The target was a bacterial RTX toxin-activating lysine-acyltransferase.

Target sequence: MTHKNNGDTGASPFTHDAPEGAVRSVSQVFGEVVWLMSQSPLHKNFFIADLEWMIMVPVMLKQFRMFYDQDKPIGCAFWGTVSDEVEERLKSGNAKLKPQDWKSGDNLWCIEVIAPFGGHEAMLQDLKENVFAEREISYLWNEDGKGVVKSV

Starting minibinder sequence: MTKEEVIEKVIELARKKGLSSEQIKVLLKIYDVSELEEFLNDDPEFLDELLSFMANNSEDFVKLVQ

All structures and effects on binding described here were computed, and none was measured.

The first trial changed binder isoleucine 30 to phenylalanine, phenylalanine 46 to tyrosine, phenylalanine 53 to tyrosine and lysine 63 to glutamate. Ile30, in helix 2, had made only a backbone hydrogen bond to target Lys103. In helix 4, Phe46 had lain against the target's Ser25, Val26, Val59, Lys62 and Phe64, and Phe53 against its Met56 and Met60. Lys63, in helix 5, had touched target Trp53 and Pro99.

The set was predicted to stabilize the complex and became the parent, the design on which later substitutions were made. Phe30 reached the target's Val57, Met60, Leu61 and Pro99. Tyr46 hydrogen-bonded to the backbone of target Val59, Tyr53 bonded to target Glu52, and Glu63 formed a salt bridge with target Lys98. Fuller hydrophobic coverage and new polar partners probably helped, though no substitution could be credited individually.

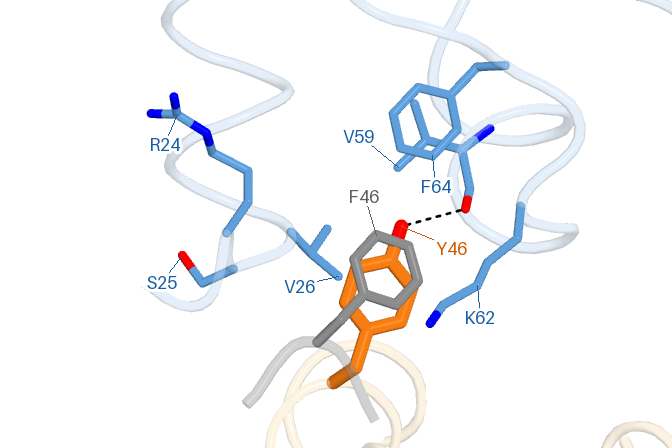
Phenylalanine 46 to tyrosine near target Val26, Val59 and Lys62, with the old side chain gray, the new one orange and target residues blue. Only one of the repeated predictions is pictured each time, with dashes for its possible hydrogen bonds; the text counts only contacts that most of the models share.

Trial 2 changed aspartate 60 to tyrosine in helix 5. The aspartate had touched target Pro99 and sat close to the like charge of target Glu52. Predicted affinity rose, and Tyr60 was carried forward. Its ring lay against the target's Glu52, Trp53, Val57 and Pro99, and it hydrogen-bonded to the backbone of target Leu97. The likely benefit was relief of repulsion together with better coverage of a largely nonpolar patch.

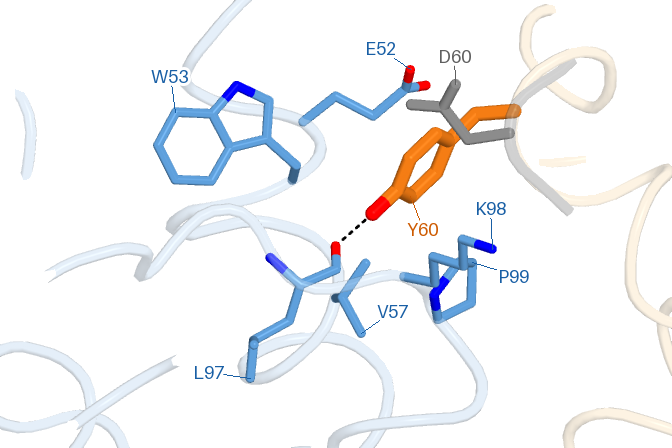
Aspartate 60 to tyrosine among target Glu52, Trp53, Val57, Leu97 and Pro99.

Trial 3 changed tyrosine 31 to isoleucine. From a binder loop, Tyr31 had rested on target Met60 and Leu61 and hydrogen-bonded to the Met60 backbone. The result was a large predicted loss, and the parent was retained. Ile31 only grazed those residues, and the bonds from Phe30 to target Lys103 and from Tyr53 to target Glu52 also disappeared. A short, branched side chain apparently could not replace the ring's reach or its hydroxyl.

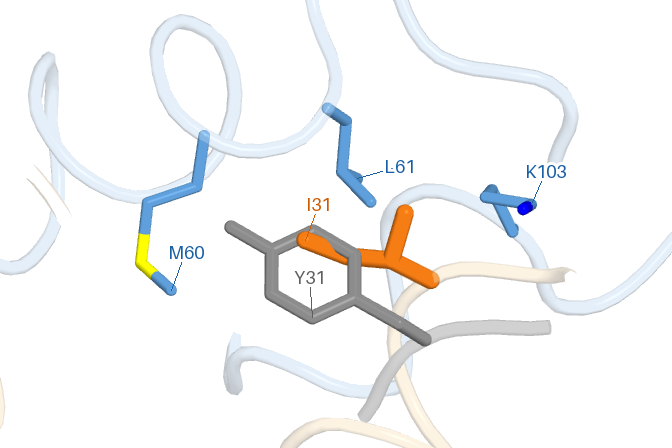
Tyrosine 31 to isoleucine beside target Met60 and Leu61.

Trial 4 changed tyrosine 31 to arginine and glutamate 63 to valine. Tyr31 had held its place on target Met60 and Leu61, while Glu63 had only brushed target Lys98 in this parent. The pair was computed to be highly unfavorable and was dropped. No reliable bound arrangement emerged, so contacts could not explain the result, although a charged arginine would plausibly suit that nonpolar surface poorly.

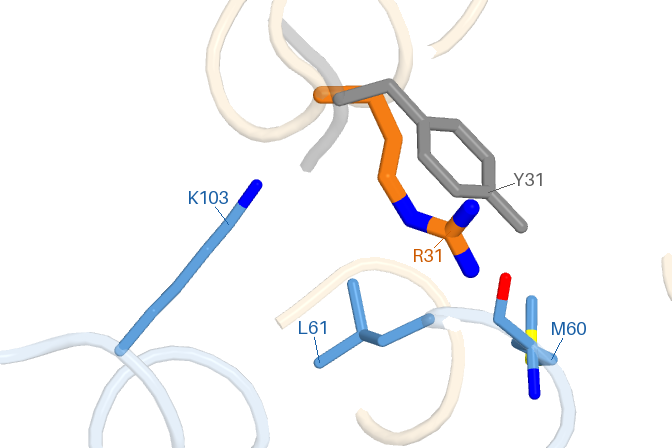
Tyrosine 31 to arginine, overlaid on the parent's pose near target Met60 and Leu61.

Trial 5 changed serine 21 to aspartate, tyrosine 46 to phenylalanine, leucine 50 to isoleucine and tyrosine 60 to aspartate. Ser21, in helix 2, had no lasting target contact, and Leu50, in helix 4, had touched target Val26 and Met60. Tyr46 and Tyr60 had bonded to the target backbone at Val59 and Leu97, respectively.

The combination was predicted to be roughly neutral and was not adopted. Phe46 lost the hydrogen bond but lay against the target's Val26, Val59 and Lys62. Ile50 kept only target Met60, Asp60 again sat near target Glu52, and Asp21 made no steady contact. Neither tyrosine therefore seemed indispensable. Since Tyr60 alone had brought a predicted gain, another substitution may have offset its removal, but the contacts did not show which.

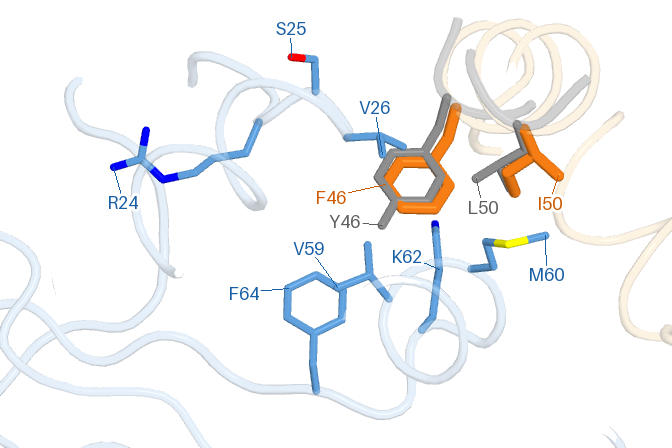
Tyrosine 46 to phenylalanine and leucine 50 to isoleucine near target Val26, Val59, Met60 and Lys62.

Trial 6 changed tyrosine 31 to isoleucine and aspartate 43 to glutamate. Tyr31 had covered target Met60 and Leu61, and Asp43, also in a loop, had formed a salt bridge with target Lys62. Predicted affinity fell sharply, leaving the parent in place. Glu43 preserved the bridge, whereas Ile31 again scarcely reached the target. Trial 3 suggested that the isoleucine was enough to account for the loss.

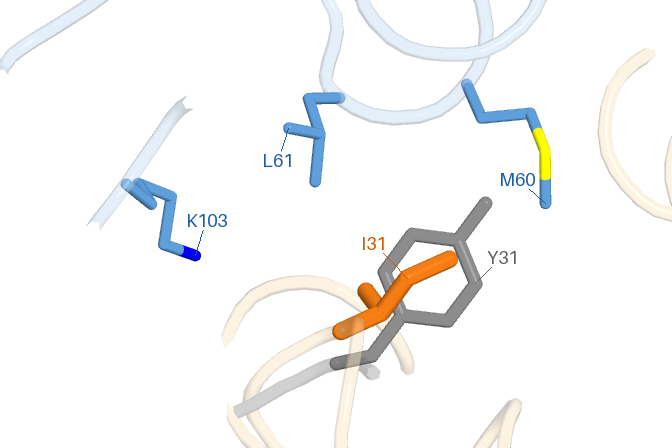
Tyrosine 31 to isoleucine next to target Met60, Leu61 and Lys103.

Trial 7 changed aspartate 32 to proline, at a loop position that had just grazed target Lys103. This was predicted to be strongly deleterious and was not kept. The variant could not be placed on the target with confidence. Losing so faint a contact seemed an insufficient explanation; proline restricts the backbone and may have distorted the loop carrying Tyr31.

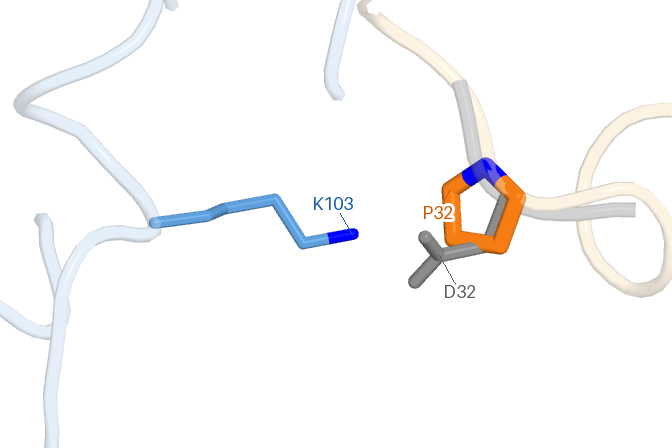
Aspartate 32 to proline near target Lys103.

Trial 8 changed aspartate 43 to tyrosine, tyrosine 46 to arginine, glutamate 49 to isoleucine and methionine 54 to tyrosine. Asp43 had paired with target Lys62, and Tyr46 had lain against the target's Ser25, Val26 and Lys62. In helix 4, Glu49 had hydrogen-bonded to target Ser27 and the backbone of Val26 and Ser27, while Met54 had brushed target Met60.

The set was predicted to destabilize the complex greatly and was discarded. No dependable pose was found. Removing both acids and putting a positive charge near target Lys62 were plausible but untested causes.

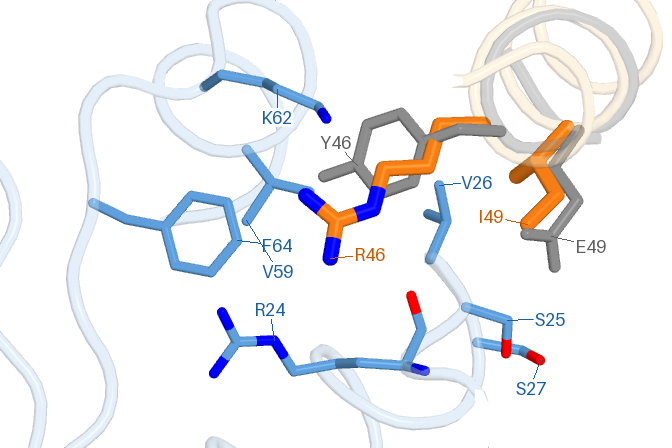
Tyrosine 46 to arginine and glutamate 49 to isoleucine, overlaid on the parent's pose near target Val26, Ser27 and Lys62.

Trial 9 changed tyrosine 46 to glutamate, glutamate 49 to glutamine, tyrosine 53 to glutamate and tyrosine 60 to phenylalanine. Tyr46 and Glu49 had engaged the region around target Val26, while Tyr53 and Tyr60 had flanked target Glu52. A large predicted loss ruled the variant out, and its binding geometry was unresolved. Acids had replaced rings on partly nonpolar surfaces, and Glu53 might also have repelled target Glu52.

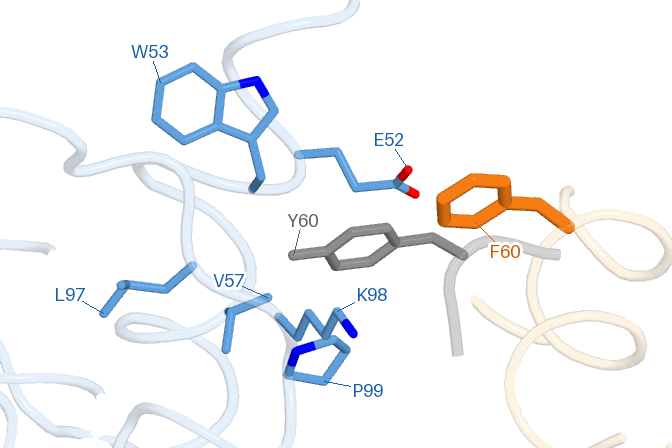
Tyrosine 60 to phenylalanine, overlaid on the parent's pose near target Glu52, Trp53 and Pro99.

Trial 10 changed tyrosine 31 to phenylalanine, aspartate 32 to isoleucine, glutamate 35 to tyrosine and leucine 64 to phenylalanine. Tyr31 had bonded to the backbone of target Met60. Asp32 had grazed target Lys103, and Glu35, in helix 3, had formed a salt bridge with it. Leu64, in helix 5, had touched target Pro99 and Gln100.

These substitutions were computed to be very unfavorable, so the parent stood. No trustworthy pose resulted. Because the acids near target Lys103 were removed along with the Tyr31 hydroxyl, the importance of that hydroxyl remained unsettled.

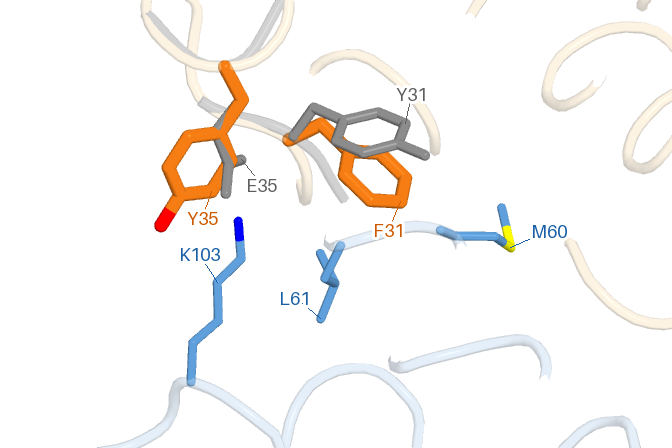
Tyrosine 31 to phenylalanine and glutamate 35 to tyrosine, overlaid on the parent's pose near target Met60, Leu61 and Lys103.

Trial 11 changed leucine 50 to valine and serine 52 to aspartate, both in helix 4. Leu50 had touched target Val26 and Met60, and Ser52 had no persistent partner on the target. The pair was predicted to be beneficial and became the parent. Val50 touched only target Met60, and Asp52 made no steady contact. The contacts did not explain the gain, though position 50 evidently tolerated a smaller hydrophobic residue.

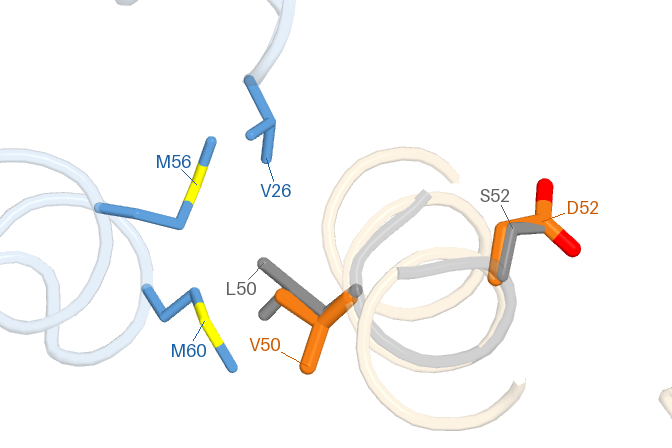
Leucine 50 to valine and serine 52 to aspartate, with target Val26, Met56 and Met60.

Trial 12 changed glutamate 38 to aspartate, aspartate 43 to leucine, glutamate 49 to methionine and tyrosine 53 to glutamate. Glu38, in helix 3, had no steady target contact. The other three had bonded to the target's Lys62, Val26–Ser27 segment and Glu52, respectively. Predicted affinity fell steeply, and the set was rejected. With no credible pose, the cause was uncertain, but leucine and methionine side chains could not have reproduced the acids' polar bonds, and Glu53 again risked repulsion.

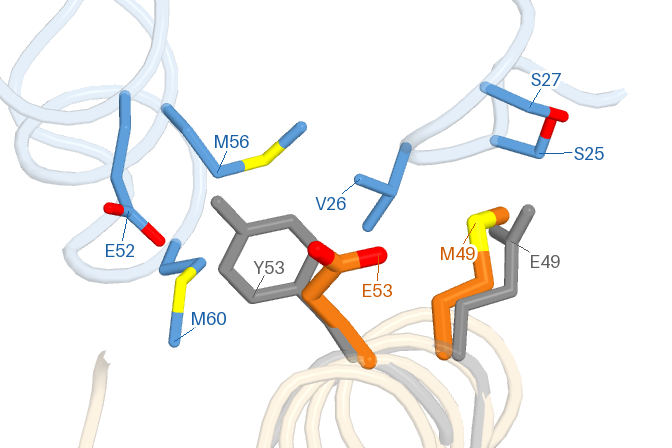
Glutamate 49 to methionine and tyrosine 53 to glutamate, overlaid on the parent's pose near target Ser27, Glu52 and Met56.

Trial 13 changed aspartate 43 to glutamate, glutamate 45 to glutamine, asparagine 57 to histidine and leucine 64 to valine. Asp43 had paired with target Lys62, and Leu64 had rested on target Pro99 and Gln100. Glu45, in helix 4, had skimmed target Val23, as the loop residue Asn57 had skimmed target Glu52.

This set gave a predicted gain and was carried forward. Glu43 kept the salt bridge and Gln45 settled against target Ser25, while His57 and Val64 made only faint contact. Elsewhere, Tyr46 added contact with target Val59 and Glu63 bonded to target Gln100, although Tyr60 lost its bond to target Leu97. The gain may have come from several small adjustments.

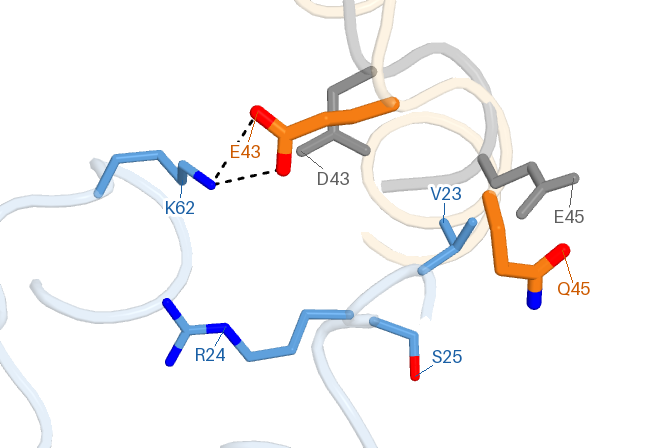
Aspartate 43 to glutamate and glutamate 45 to glutamine near target Val23, Ser25 and Lys62.

Trial 14 changed aspartate 32 to proline and glutamate 35 to isoleucine. Both acids had been near target Lys103, with Glu35 forming the salt bridge. The pair was predicted to destabilize the complex severely and was set aside. Pro32 still grazed the lysine, but Ile35 had no steady contact, and Phe30 lost touch with target Met60. The missing bridge may have contributed, though proline alone had already caused a large predicted loss.

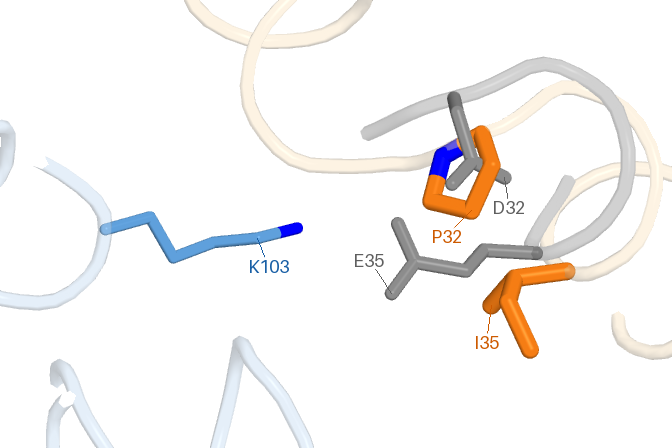
Aspartate 32 to proline and glutamate 35 to isoleucine beside target Lys103.

Trial 15 changed glutamate 35 to aspartate, tyrosine 46 to leucine, glutamate 49 to valine and valine 50 to glutamine. Glu35 had paired with target Lys103, Tyr46 and Glu49 had met around target Val26, and Val50 had touched target Met60. The variant was predicted to be highly deleterious and was not retained. Its position on the target was uncertain, but helix 4 had given up a ring, a hydrogen-bonding acid and a nonpolar side chain at once.

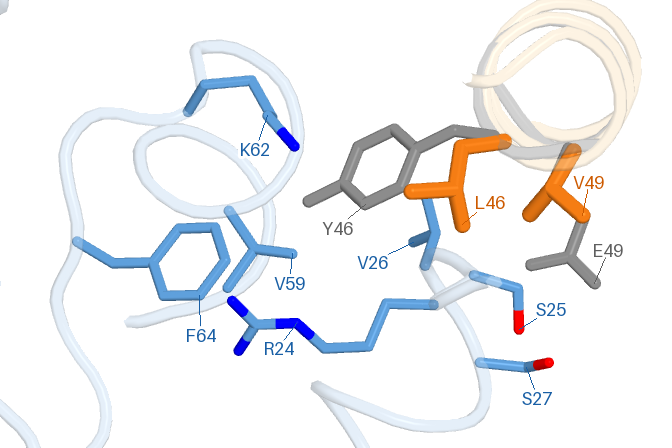
Tyrosine 46 to leucine and glutamate 49 to valine, overlaid on the parent's pose near target Val26, Ser27 and Val59.

Trial 16 changed glutamate 35 to aspartate, phenylalanine 39 to tyrosine, tyrosine 46 to phenylalanine and glutamate 49 to valine. Glu35 had paired with target Lys103, and Phe39, in helix 3, had lain against target Lys62. Tyr46 had bonded to the target backbone at Val59, and Glu49 at Val26 and Ser27.

A large predicted loss left the parent unchanged. Asp35 and Tyr39 preserved their predecessors' contacts, but Phe46 and Val49 lost the hydrogen bonds, and Glu63 lost its bonds to target Lys98 and Gln100. Since Phe46 had been tolerated in trial 5, Val49 was the stronger suspect.

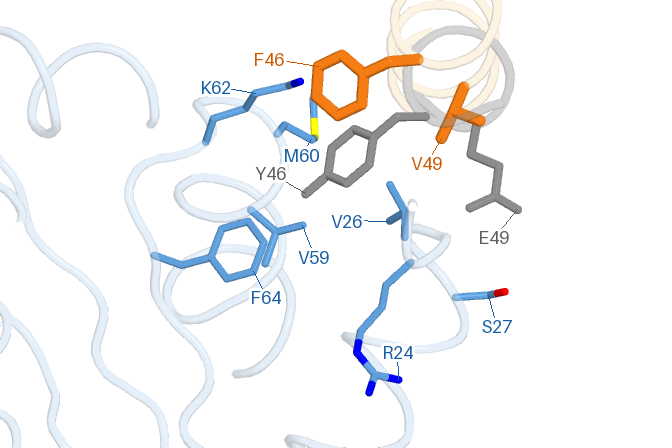
Tyrosine 46 to phenylalanine and glutamate 49 to valine near target Val26, Ser27, Val59 and Lys62.

Trial 17 changed phenylalanine 30 to tyrosine and glutamate 49 to glutamine. Phe30 had covered the target's Met60, Leu61 and Pro99, and Glu49 had bonded to its Val26–Ser27 segment. The pair was computed to be strongly unfavorable and was dropped. Gln49 kept the hydrogen bonds, but Tyr30 and Met54 both lost contact with target Met60. The added hydroxyl may have fitted this hydrophobic site badly, or the charge at position 49 may have mattered; the trial could not separate the two.

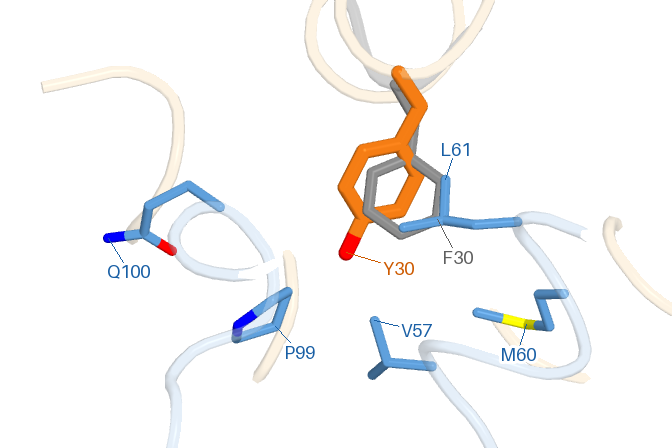
Phenylalanine 30 to tyrosine among target Val57, Met60, Leu61 and Pro99.

Trial 18 changed glutamate 35 to isoleucine and methionine 54 to isoleucine. Glu35 had paired with target Lys103, and Met54 had touched target Met60. Predicted affinity dropped substantially, and the parent was kept. Ile54 preserved its contact, while Ile35 had none that lasted. Asp32 took over the salt bridge with target Lys103, which apparently did not compensate, although a cost from Ile54 could not be excluded.

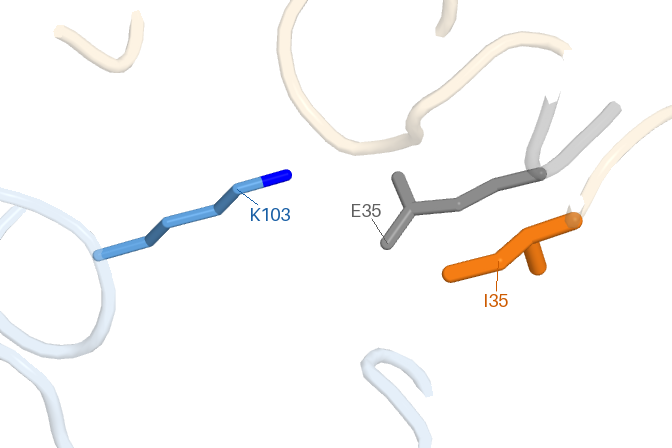
Glutamate 35 to isoleucine near target Lys103.

The best design overall came from trial 13 and carried the substitutions of trials 1, 2, 11 and 13. It was predicted to bind far more strongly than the starting design, with a confidently modelled interface.

Final sequence: MTKEEVIEKVIELARKKGLSSEQIKVLLKFYDVSELEEFLNDEPQYLDEVLDYMANHSEYFVEVVQ

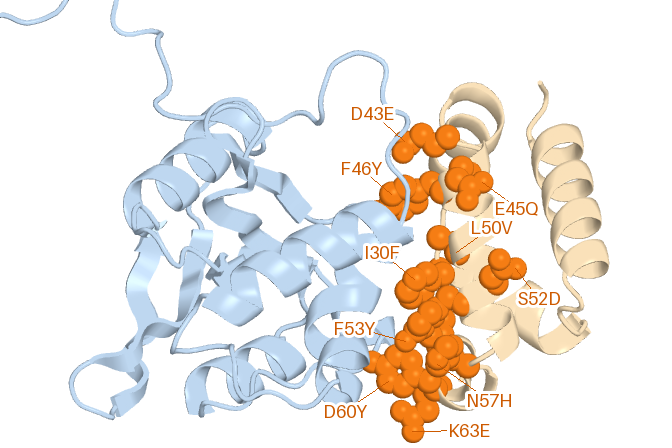
The final complex, with the target pale blue, the binder pale orange and the side chains that differ from the start as orange spheres.

The predictions favored a binder that surrounded the target's Met60 and neighboring nonpolar surface with Phe30, Tyr31, Val50, Tyr53, Met54 and Phe61. Tyr31, which combined ring packing with a hydrogen bond to the target backbone, had the clearest support. Position 46 accepted tyrosine or phenylalanine, and position 50 tolerated leucine, isoleucine or valine. At position 60, tyrosine was preferred to aspartate beside target Glu52 and Trp53 when tested alone.

Around this core, the predictions favored acids at binder positions 35, 43 and 63, facing target Lys103, Lys62 and Lys98, and Glu49 bonding to the target's Val26–Ser27 segment, though none of these was tested in isolation. The clearest things to avoid were isoleucine at position 31 and proline at 32. Large predicted losses also accompanied tyrosine at 30, an acid at 53, a nonaromatic residue at 46 and any replacement of Glu35 or Glu49, always in combination with other substitutions.